The surface this minibinder covers is a largely helical, hydrophobic patch, rich in aromatic rings and edged by lysines, on a hemerythrin-like domain-containing protein from leotiomyceta. Every structure here is computed, and every statement about binding is inferred from those models rather than measured.

Target sequence: MAPATGTTSGPWADGPWPLIETPSKTQDISKHEALYIANEMAFAHNAMLRGLNALYLQAEQITESQDIADYLVFLRSWAGWVSHHHTLEEEQMFPQFEGVMKKPNFLEGNVNEHHAFQPILKQLLAYGTDTKPIEYNASTVCSLIEQMAPSFREHLANEITSLMSMEPYDGPALLKVYKDCEAEAGKQDKNVIPPMVLGLRDITFEGGNQWPAMPPFSTHFVHYLFARKHAGAWRFLPSDTWGNPRPLAFGKP

Starting binder: MFALLQVKNIDELDEFKDLFKKFVKNVPKNPEMSKRLSGPELKKFTEEFYKFADEQLEELKKEQ

Modelled complex:
Amino acid sequence: MAPATGTTSGPWADGPWPLIETPSKTQDISKHEALYIANEMAFAHNAMLRGLNALYLQAEQITESQDIADYLVFLRSWAGWVSHHHTLEEEQMFPQFEGVMKKPNFLEGNVNEHHAFQPILKQLLAYGTDTKPIEYNASTVCSLIEQMAPSFREHLANEITSLMSMEPYDGPALLKVYKDCEAEAGKQDKNVIPPMVLGLRDITFEGGNQWPAMPPFSTHFVHYLFARKHAGAWRFLPSDTWGNPRPLAFGKP
Amino acid sequence: MFALLQVKNIDELDEFKDLFKKFVKNVPKNPEMSKRLSGPELKKFTEEFYKFADEQLEELKKEQ
């Protein structure tokens, strides 16, 4: 029967908070660098949502002390990554975009949207950092995620529209700003960010994609070297290092 | 290029180069890795890595 389905074993990190349709599904993003930037950000935002979904769906299914400790590493790694992403936007990327466009406050609405979830994201980061496994309470984590997720998803989607609206402006200069910020983000802890982000992506999304752009051999380097330090945490990831989606290891039936 | 693998300073770059050298030496010793990274593919990846490392060094010199 059916394949009622979704008949593949699950659960999958595509919900409960749905992924965002990328600009490339409906538009030629090669027409302007702002469309390219928006598209890259949509894929990064979907990796964040897959992480949020994975954390949410697995929180109640862990009972062993080591599994809880590994889950907390994933939680703080995800929350730290998302926090760094938004700090970089506020302190570097958005002000420099606005400088290129000569429109101070063009992205003020997007910065204001950060305030709706940042305090809760901060609590999630602190929980993942300070909580001992014996103190772990899944209901606390699920409640925090439920409180932040609607405004978080709405913000992640609204930002894509805002970035696309930069199309009337200097594309090469906007791309330079984006690439400088991408390089800055790439300086984060190599034992944490590369193994996690590569395992948060879904290379089958929208019929297939190549995000993030990197040499194919570098995924072996990340998998066999940098993923080792926190290998237990990466068991919670919704994909393998190569981006192939998989059922959540600790998911609810 | 290697957007997720940027370095902060020259000490980190030197450590990264040392880790890469150890990785390359271990590929022939690991059957699973050898399957995925043939001799020509490993050579090409090595060349790409050292090009990336040179670019990182030049960027770090400008920040001094």

The binder has 64 residues, so higher numbers always belong to the target. Its N-terminal loop lays Leu4 and Leu5 against target Pro194, while its three helices cover the stretch from Phe217 to Phe226. Binder Glu12 and Glu63 form salt bridges with Lys190 and Lys187, respectively. Each trial is compared with the parent sequence, the best design up to that point.

Trial 1, L5R/F20K/R36D/E63R, is predicted to diminish binding sharply. In the parent sequence, Leu5 sits among target Pro194, Val222 and Phe226, Phe20 meets Phe221, Arg36 lies against His220 and Trp242, and Glu63 pairs with Lys187. The variant cannot be placed reliably. Charging two hydrophobic contacts and reversing a salt bridge are plausible costs, though their shares cannot be separated.

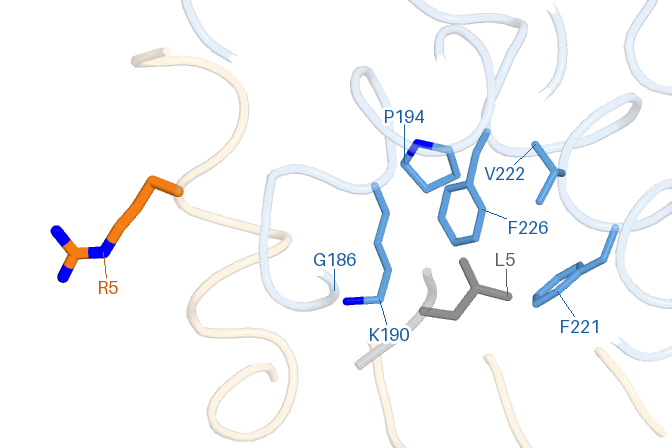
L5R overlaid on the parent pose near target Pro194, Val222 and Phe226, with the old side chain gray, the new one orange and target residues blue. These views use one predicted model apiece and draw its polar contacts as dashes; the text follows the consensus of the predictions, so the two can differ.

In trial 2, F20Y is predicted to boost binding and is carried forward. This helix 1 position rests on target Phe221 with either ring. Elsewhere, binder Arg36 gains a hydrogen bond to Tyr224 and Phe45 reaches Pro216, while Phe16 and Phe23 lose contact with Phe221. The new hydroxyl has no evident target partner, so the benefit may come from a resettling of the interface.

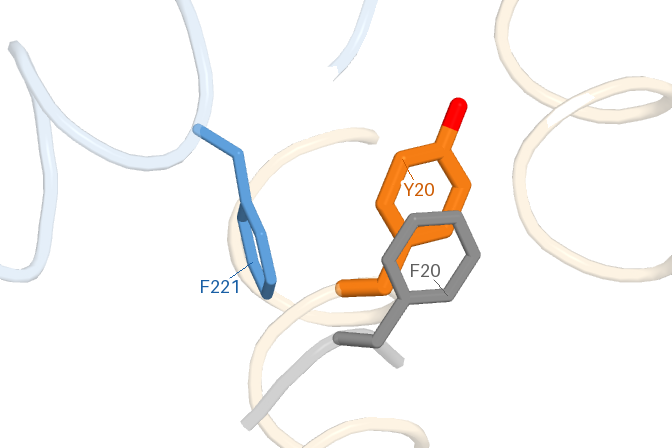
F20Y beside target Phe221.

Predicted affinity is much lower with F52L in trial 3. Phe52, in helix 3, lies against target Phe217, whereas leucine touches Pro215 instead, and the salt bridge from binder Glu12 to Lys190 disappears. The smaller aliphatic side chain probably cannot replace the broad contact between two rings.

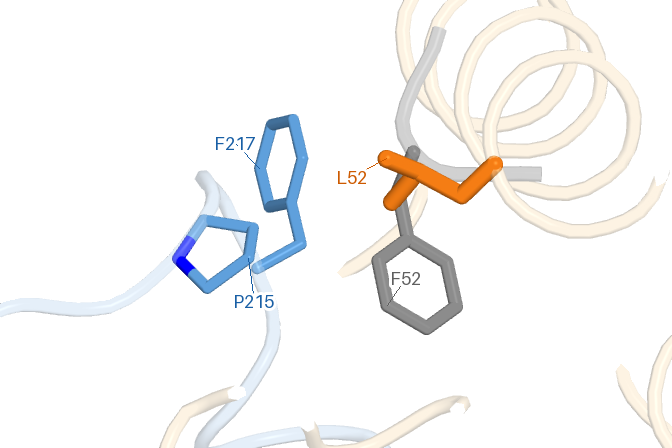
F52L with target Pro215 and Phe217.

Trial 4, A3V/E12W/L37Q/E63Q, is computed to be strongly unfavorable. It removes both acids that pair with the target lysines, enlarges Ala3 beside Glu182, and makes the loop residue on His220 polar. No dependable binding mode emerges. Losing both salt bridges is a reasonable but unproven explanation.

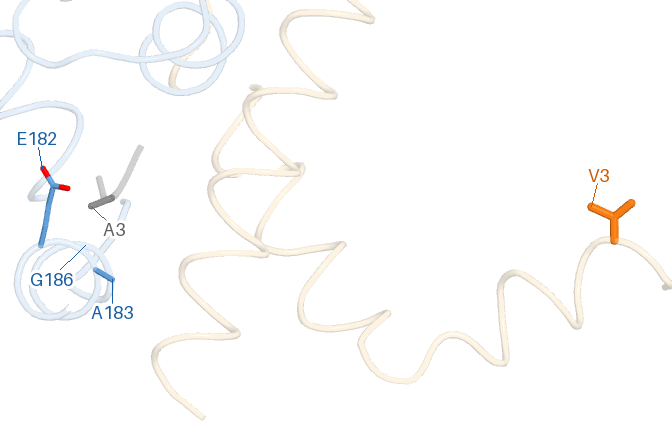
A3V overlaid on the parent pose near target Glu182, Ala183 and Gly186.

With L5F/M33H/F52Y/E63R in trial 5, predicted affinity is far lower. The binder shifts, with Phe5 meeting target Phe221 and Phe226 but lacking leucine's contact with Pro194. His33 adds a hydrogen bond to Tyr224, yet Tyr52 and Arg63 have no stable partners, giving up Phe217 and Lys187. The new contacts apparently do not repay these losses.

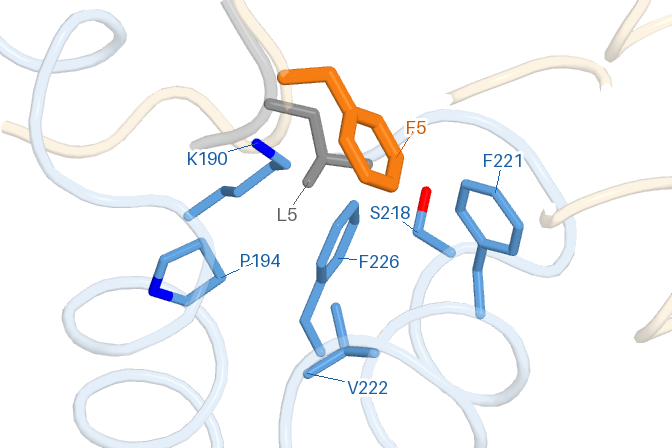
L5F among target Pro194, Ser218, Phe221 and Phe226.

E32F, in trial 6, is predicted to diminish binding. Glu32 in helix 2 rests against target Tyr224, but phenylalanine only grazes it, and the hydrogen bond from binder Arg36 to that tyrosine is lost. This edge of the site may suit a flexible polar side chain better than another ring.

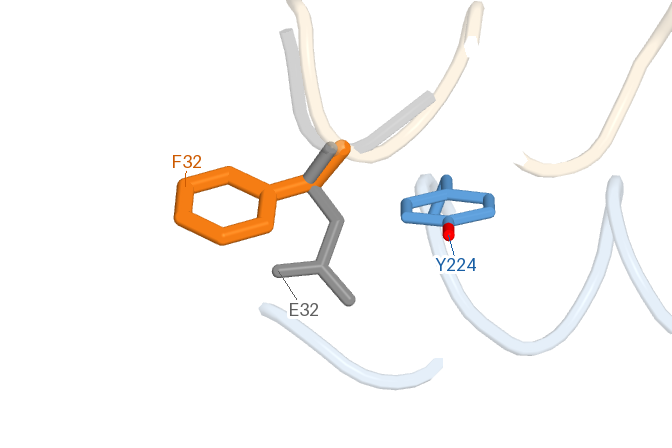
E32F beside target Tyr224.

Trial 7 makes the neighboring mutation M33F, which is computed to be unfavorable. Methionine and phenylalanine both lie against target Tyr224, so the contacts do not explain the difference. Methionine may simply adapt to the space more easily.

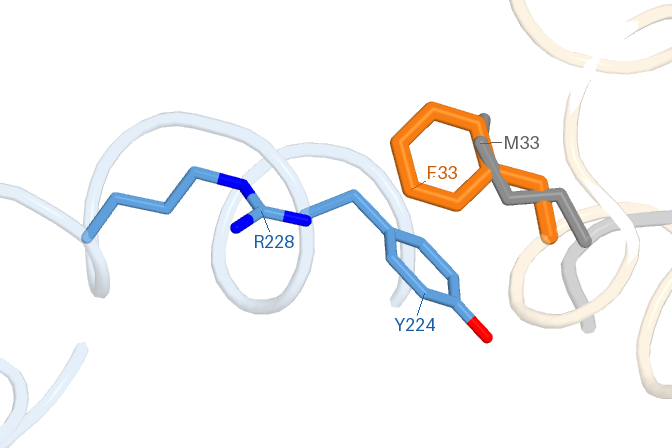
M33F with target Tyr224 and Arg228.

In trial 8, L4Y/F16D/E32K/F49D is predicted to diminish binding greatly. In the parent sequence, Leu4 nestles against target Pro194, Val197 and Leu198, Phe16 meets Lys190 and Phe226, Glu32 touches Tyr224, and Phe49 spans Phe217 and Phe221. The variant's position is uncertain. Two aspartates facing aromatic surface would be costly to strip of water, though the other mutations may contribute.

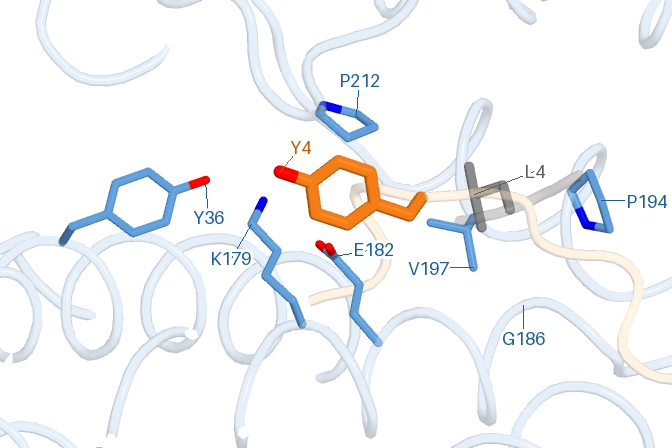
L4Y overlaid on the parent pose near target Pro194, Val197 and Pro212.

Predicted affinity is lower for F49Y in trial 9. The helix 3 ring keeps target Phe217 but loses Phe221, and binder Glu12 no longer pairs with Lys190. A hydroxyl seems poorly accommodated at this hydrophobic spot, even though the same substitution is favorable at position 20.

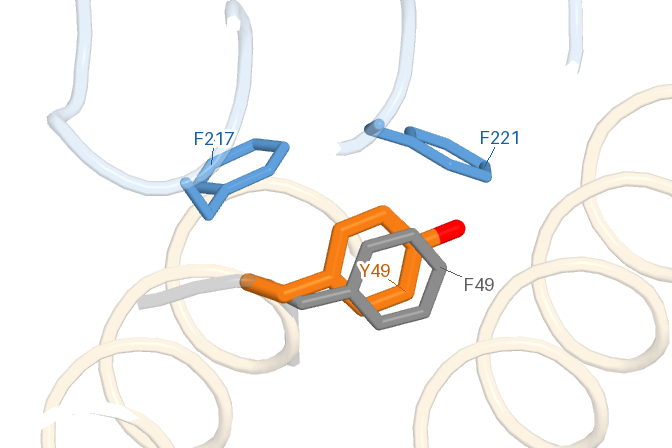
F49Y with target Phe217 and Phe221.

Trial 10, E48S, is computed to be favorable and joins the parent sequence. Glu48 in helix 3 leans on target Phe217, while serine sits against Pro216 and hydrogen bonds to the Phe217 backbone. Binder Leu5 also trades Ser218 for Phe217 and Val222, and Phe23 regains His220. A short hydroxyl side chain probably fits close to the target's main chain, satisfying a polar group there.

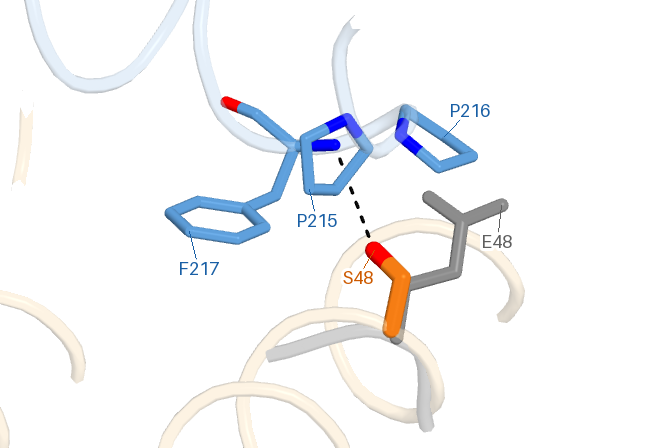
E48S with target Pro215, Pro216 and Phe217.

With F16M/L37I/K44E/F52W in trial 11, predicted affinity is higher, and all four mutations are carried forward. Met16 in helix 1 retains target Lys190 and Phe226 and adds Phe221. Ile37, Glu44 and Trp52 keep their predecessors' partners, His220, Pro216 and Phe217, respectively, while Val222 passes from binder Leu5 to Leu4. Methionine's flexibility and tryptophan's broader face could both help, but no mutation here is tested alone.

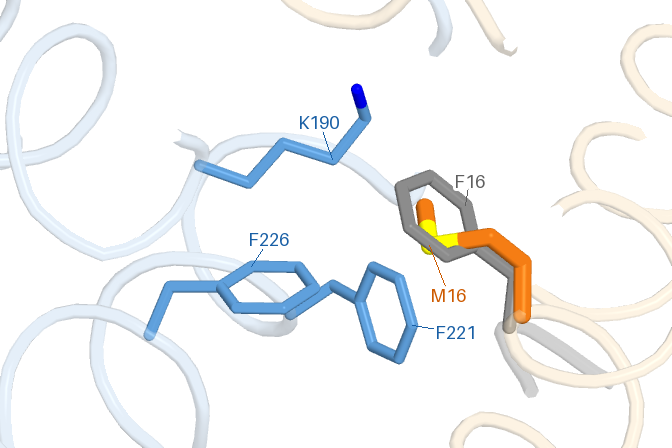
F16M with target Lys190, Phe221 and Phe226.

V7Q, in trial 12, leaves predicted affinity about the same and is not kept. Either side chain at this loop position only brushes target Lys187 and Lys190, which may be why its polarity matters little. Binder Met1 loses His85, Leu88 and Met93 while Leu4 gains Val197 and Leu5 gains Val222, with no clear net effect.

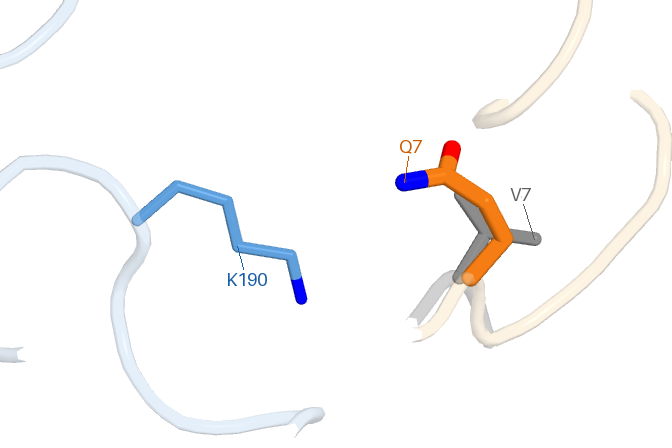
V7Q beside target Lys190.

Trial 13, K8E, is computed to be roughly neutral, so the parent sequence stands. Both side chains lie against target Lys187 from the N-terminal loop, and binder Met16 loses touch with Lys190. Reversing the charge looks attractive beside a lysine, but no salt bridge appears in the model.

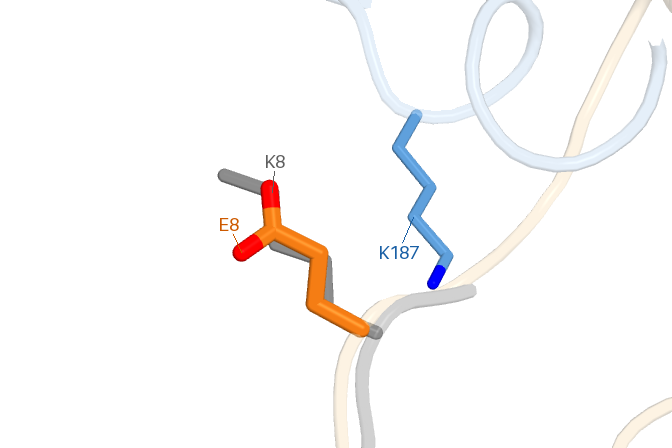
K8E beside target Lys187.

In trial 14, F49I is predicted to diminish binding severely. Where phenylalanine spans target Phe217 and Phe221, isoleucine makes no lasting contact, and binder Met1 also loses several partners. Together with F49Y, this suggests that the position needs both the reach of a ring and a nonpolar tip.

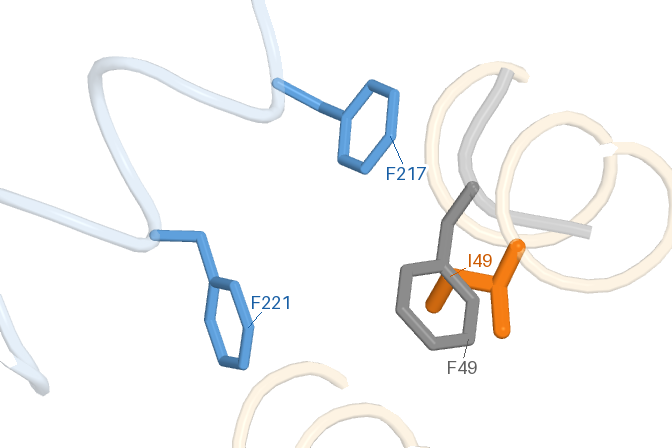
F49I with target Phe217 and Phe221.

Trial 15, Q6G/V7F/Y20H/E32G, is computed to be highly unfavorable. Gly6 preserves the backbone hydrogen bonds to target Gly186 and Lys190 but loses glutamine's packing against Ala183, Gly186 and Lys187. Phe7 gains Lys190, His20 keeps Phe221 but drops Tyr20's contact with Phe217, and Gly32 holds Tyr224 only through a backbone hydrogen bond. Binder Met1 also rearranges. Lost packing and the flexibility of two glycines may outweigh the gains.

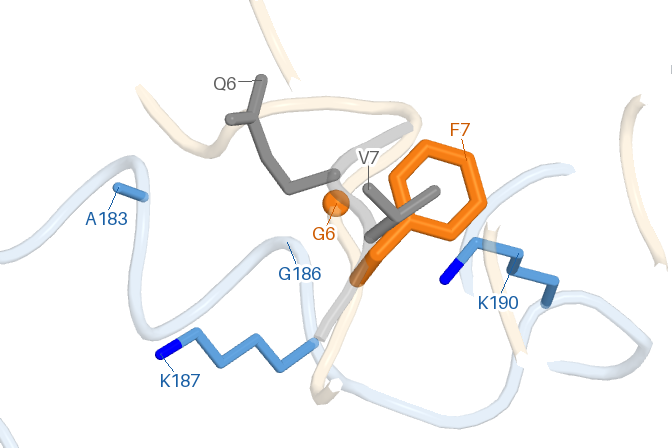
Q6G/V7F with target Ala183, Gly186, Lys187 and Lys190.

Predicted affinity is much lower for E12K/L19V/F45L/W52I in trial 16. Lysine replaces the acid paired with target Lys190, and three hydrophobic side chains shrink: Leu19 on Phe221, Leu225 and Phe226, Phe45 on Pro216, Phe217 and His220, and Trp52 on Phe217. With no trustworthy model of the complex, charge repulsion and thinner packing remain only likely causes.

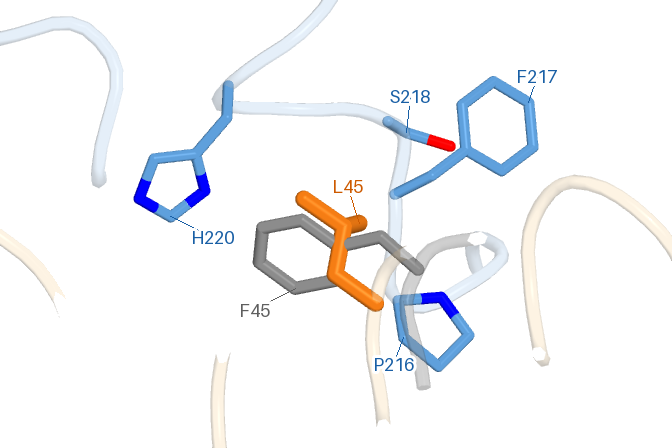
F45L overlaid on the parent pose near target Pro216, Phe217, Ser218 and His220.

Trial 17, A3S/M16E/E32I/S48I, is predicted to diminish binding substantially. Serine replaces Ala3 beside target Glu182, and a charge replaces Met16 against Phe221 and Phe226. The isoleucines cannot reproduce the side-chain hydrogen bonds from Glu32 to Tyr224 or from Ser48 to the Phe217 backbone. The variant has no well-defined placement, but mismatched polarity at several sites is a plausible reason.

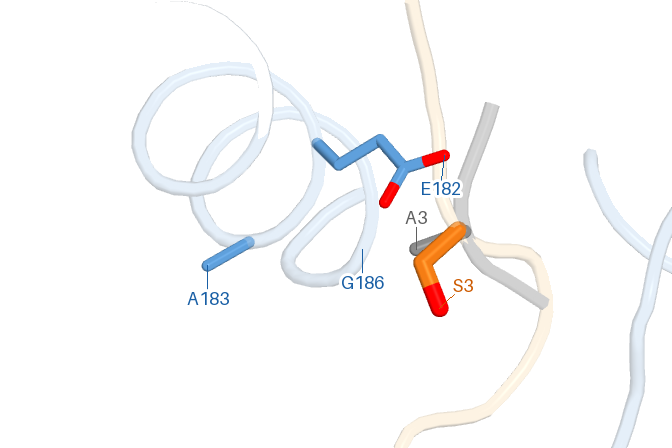
A3S overlaid on the parent pose near target Glu182, Ala183 and Gly186.

The best design overall comes from trial 11. It carries F16M/F20Y/L37I/K44E/E48S/F52W, has a confidently modelled interface, and has far higher predicted affinity than the starting binder.

Final binder: MFALLQVKNIDELDEMKDLYKKFVKNVPKNPEMSKRISGPELKEFTESFYKWADEQLEELKKEQ

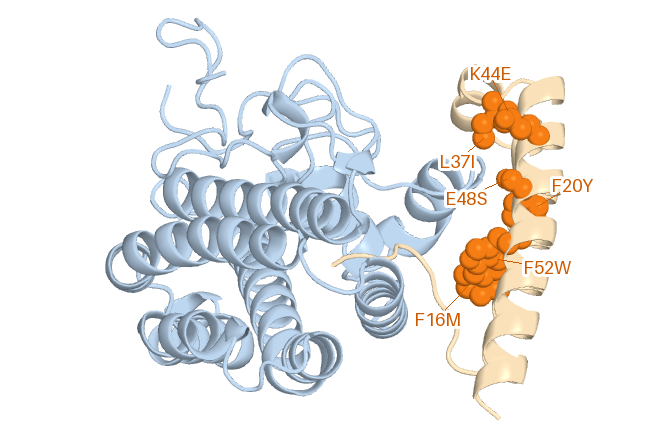
The final complex, with the target pale blue, the binder pale orange and side chains that differ from the start as orange spheres.

The predictions favor a binder that surrounds target Phe217 and Phe221 with large, mostly nonpolar side chains. Single mutations support phenylalanine at binder position 49, tyrosine at 20, a ring over leucine at 52, where the best design has tryptophan, and a small hydrogen-bonding serine at 48. Met16, Leu19, Phe23 and Phe45 complete this cover in the model, though none is tested alone. At target Tyr224, flexible Glu32 and Met33 are each preferred to phenylalanine.

The modelled N-terminal loop supplies a second hold, with Met1, Phe2, Leu4 and Leu5 on mostly hydrophobic surface and Gln6 providing both packing and backbone hydrogen bonds. Glu12 and Glu63 appear worth keeping opposite the target lysines, on the evidence of combined mutations, while positions 7 and 8 tolerate the single changes tried. The predictions argue against putting charges on the hydrophobic face, shrinking the side chains that cover it, or adding a hydroxyl at position 49.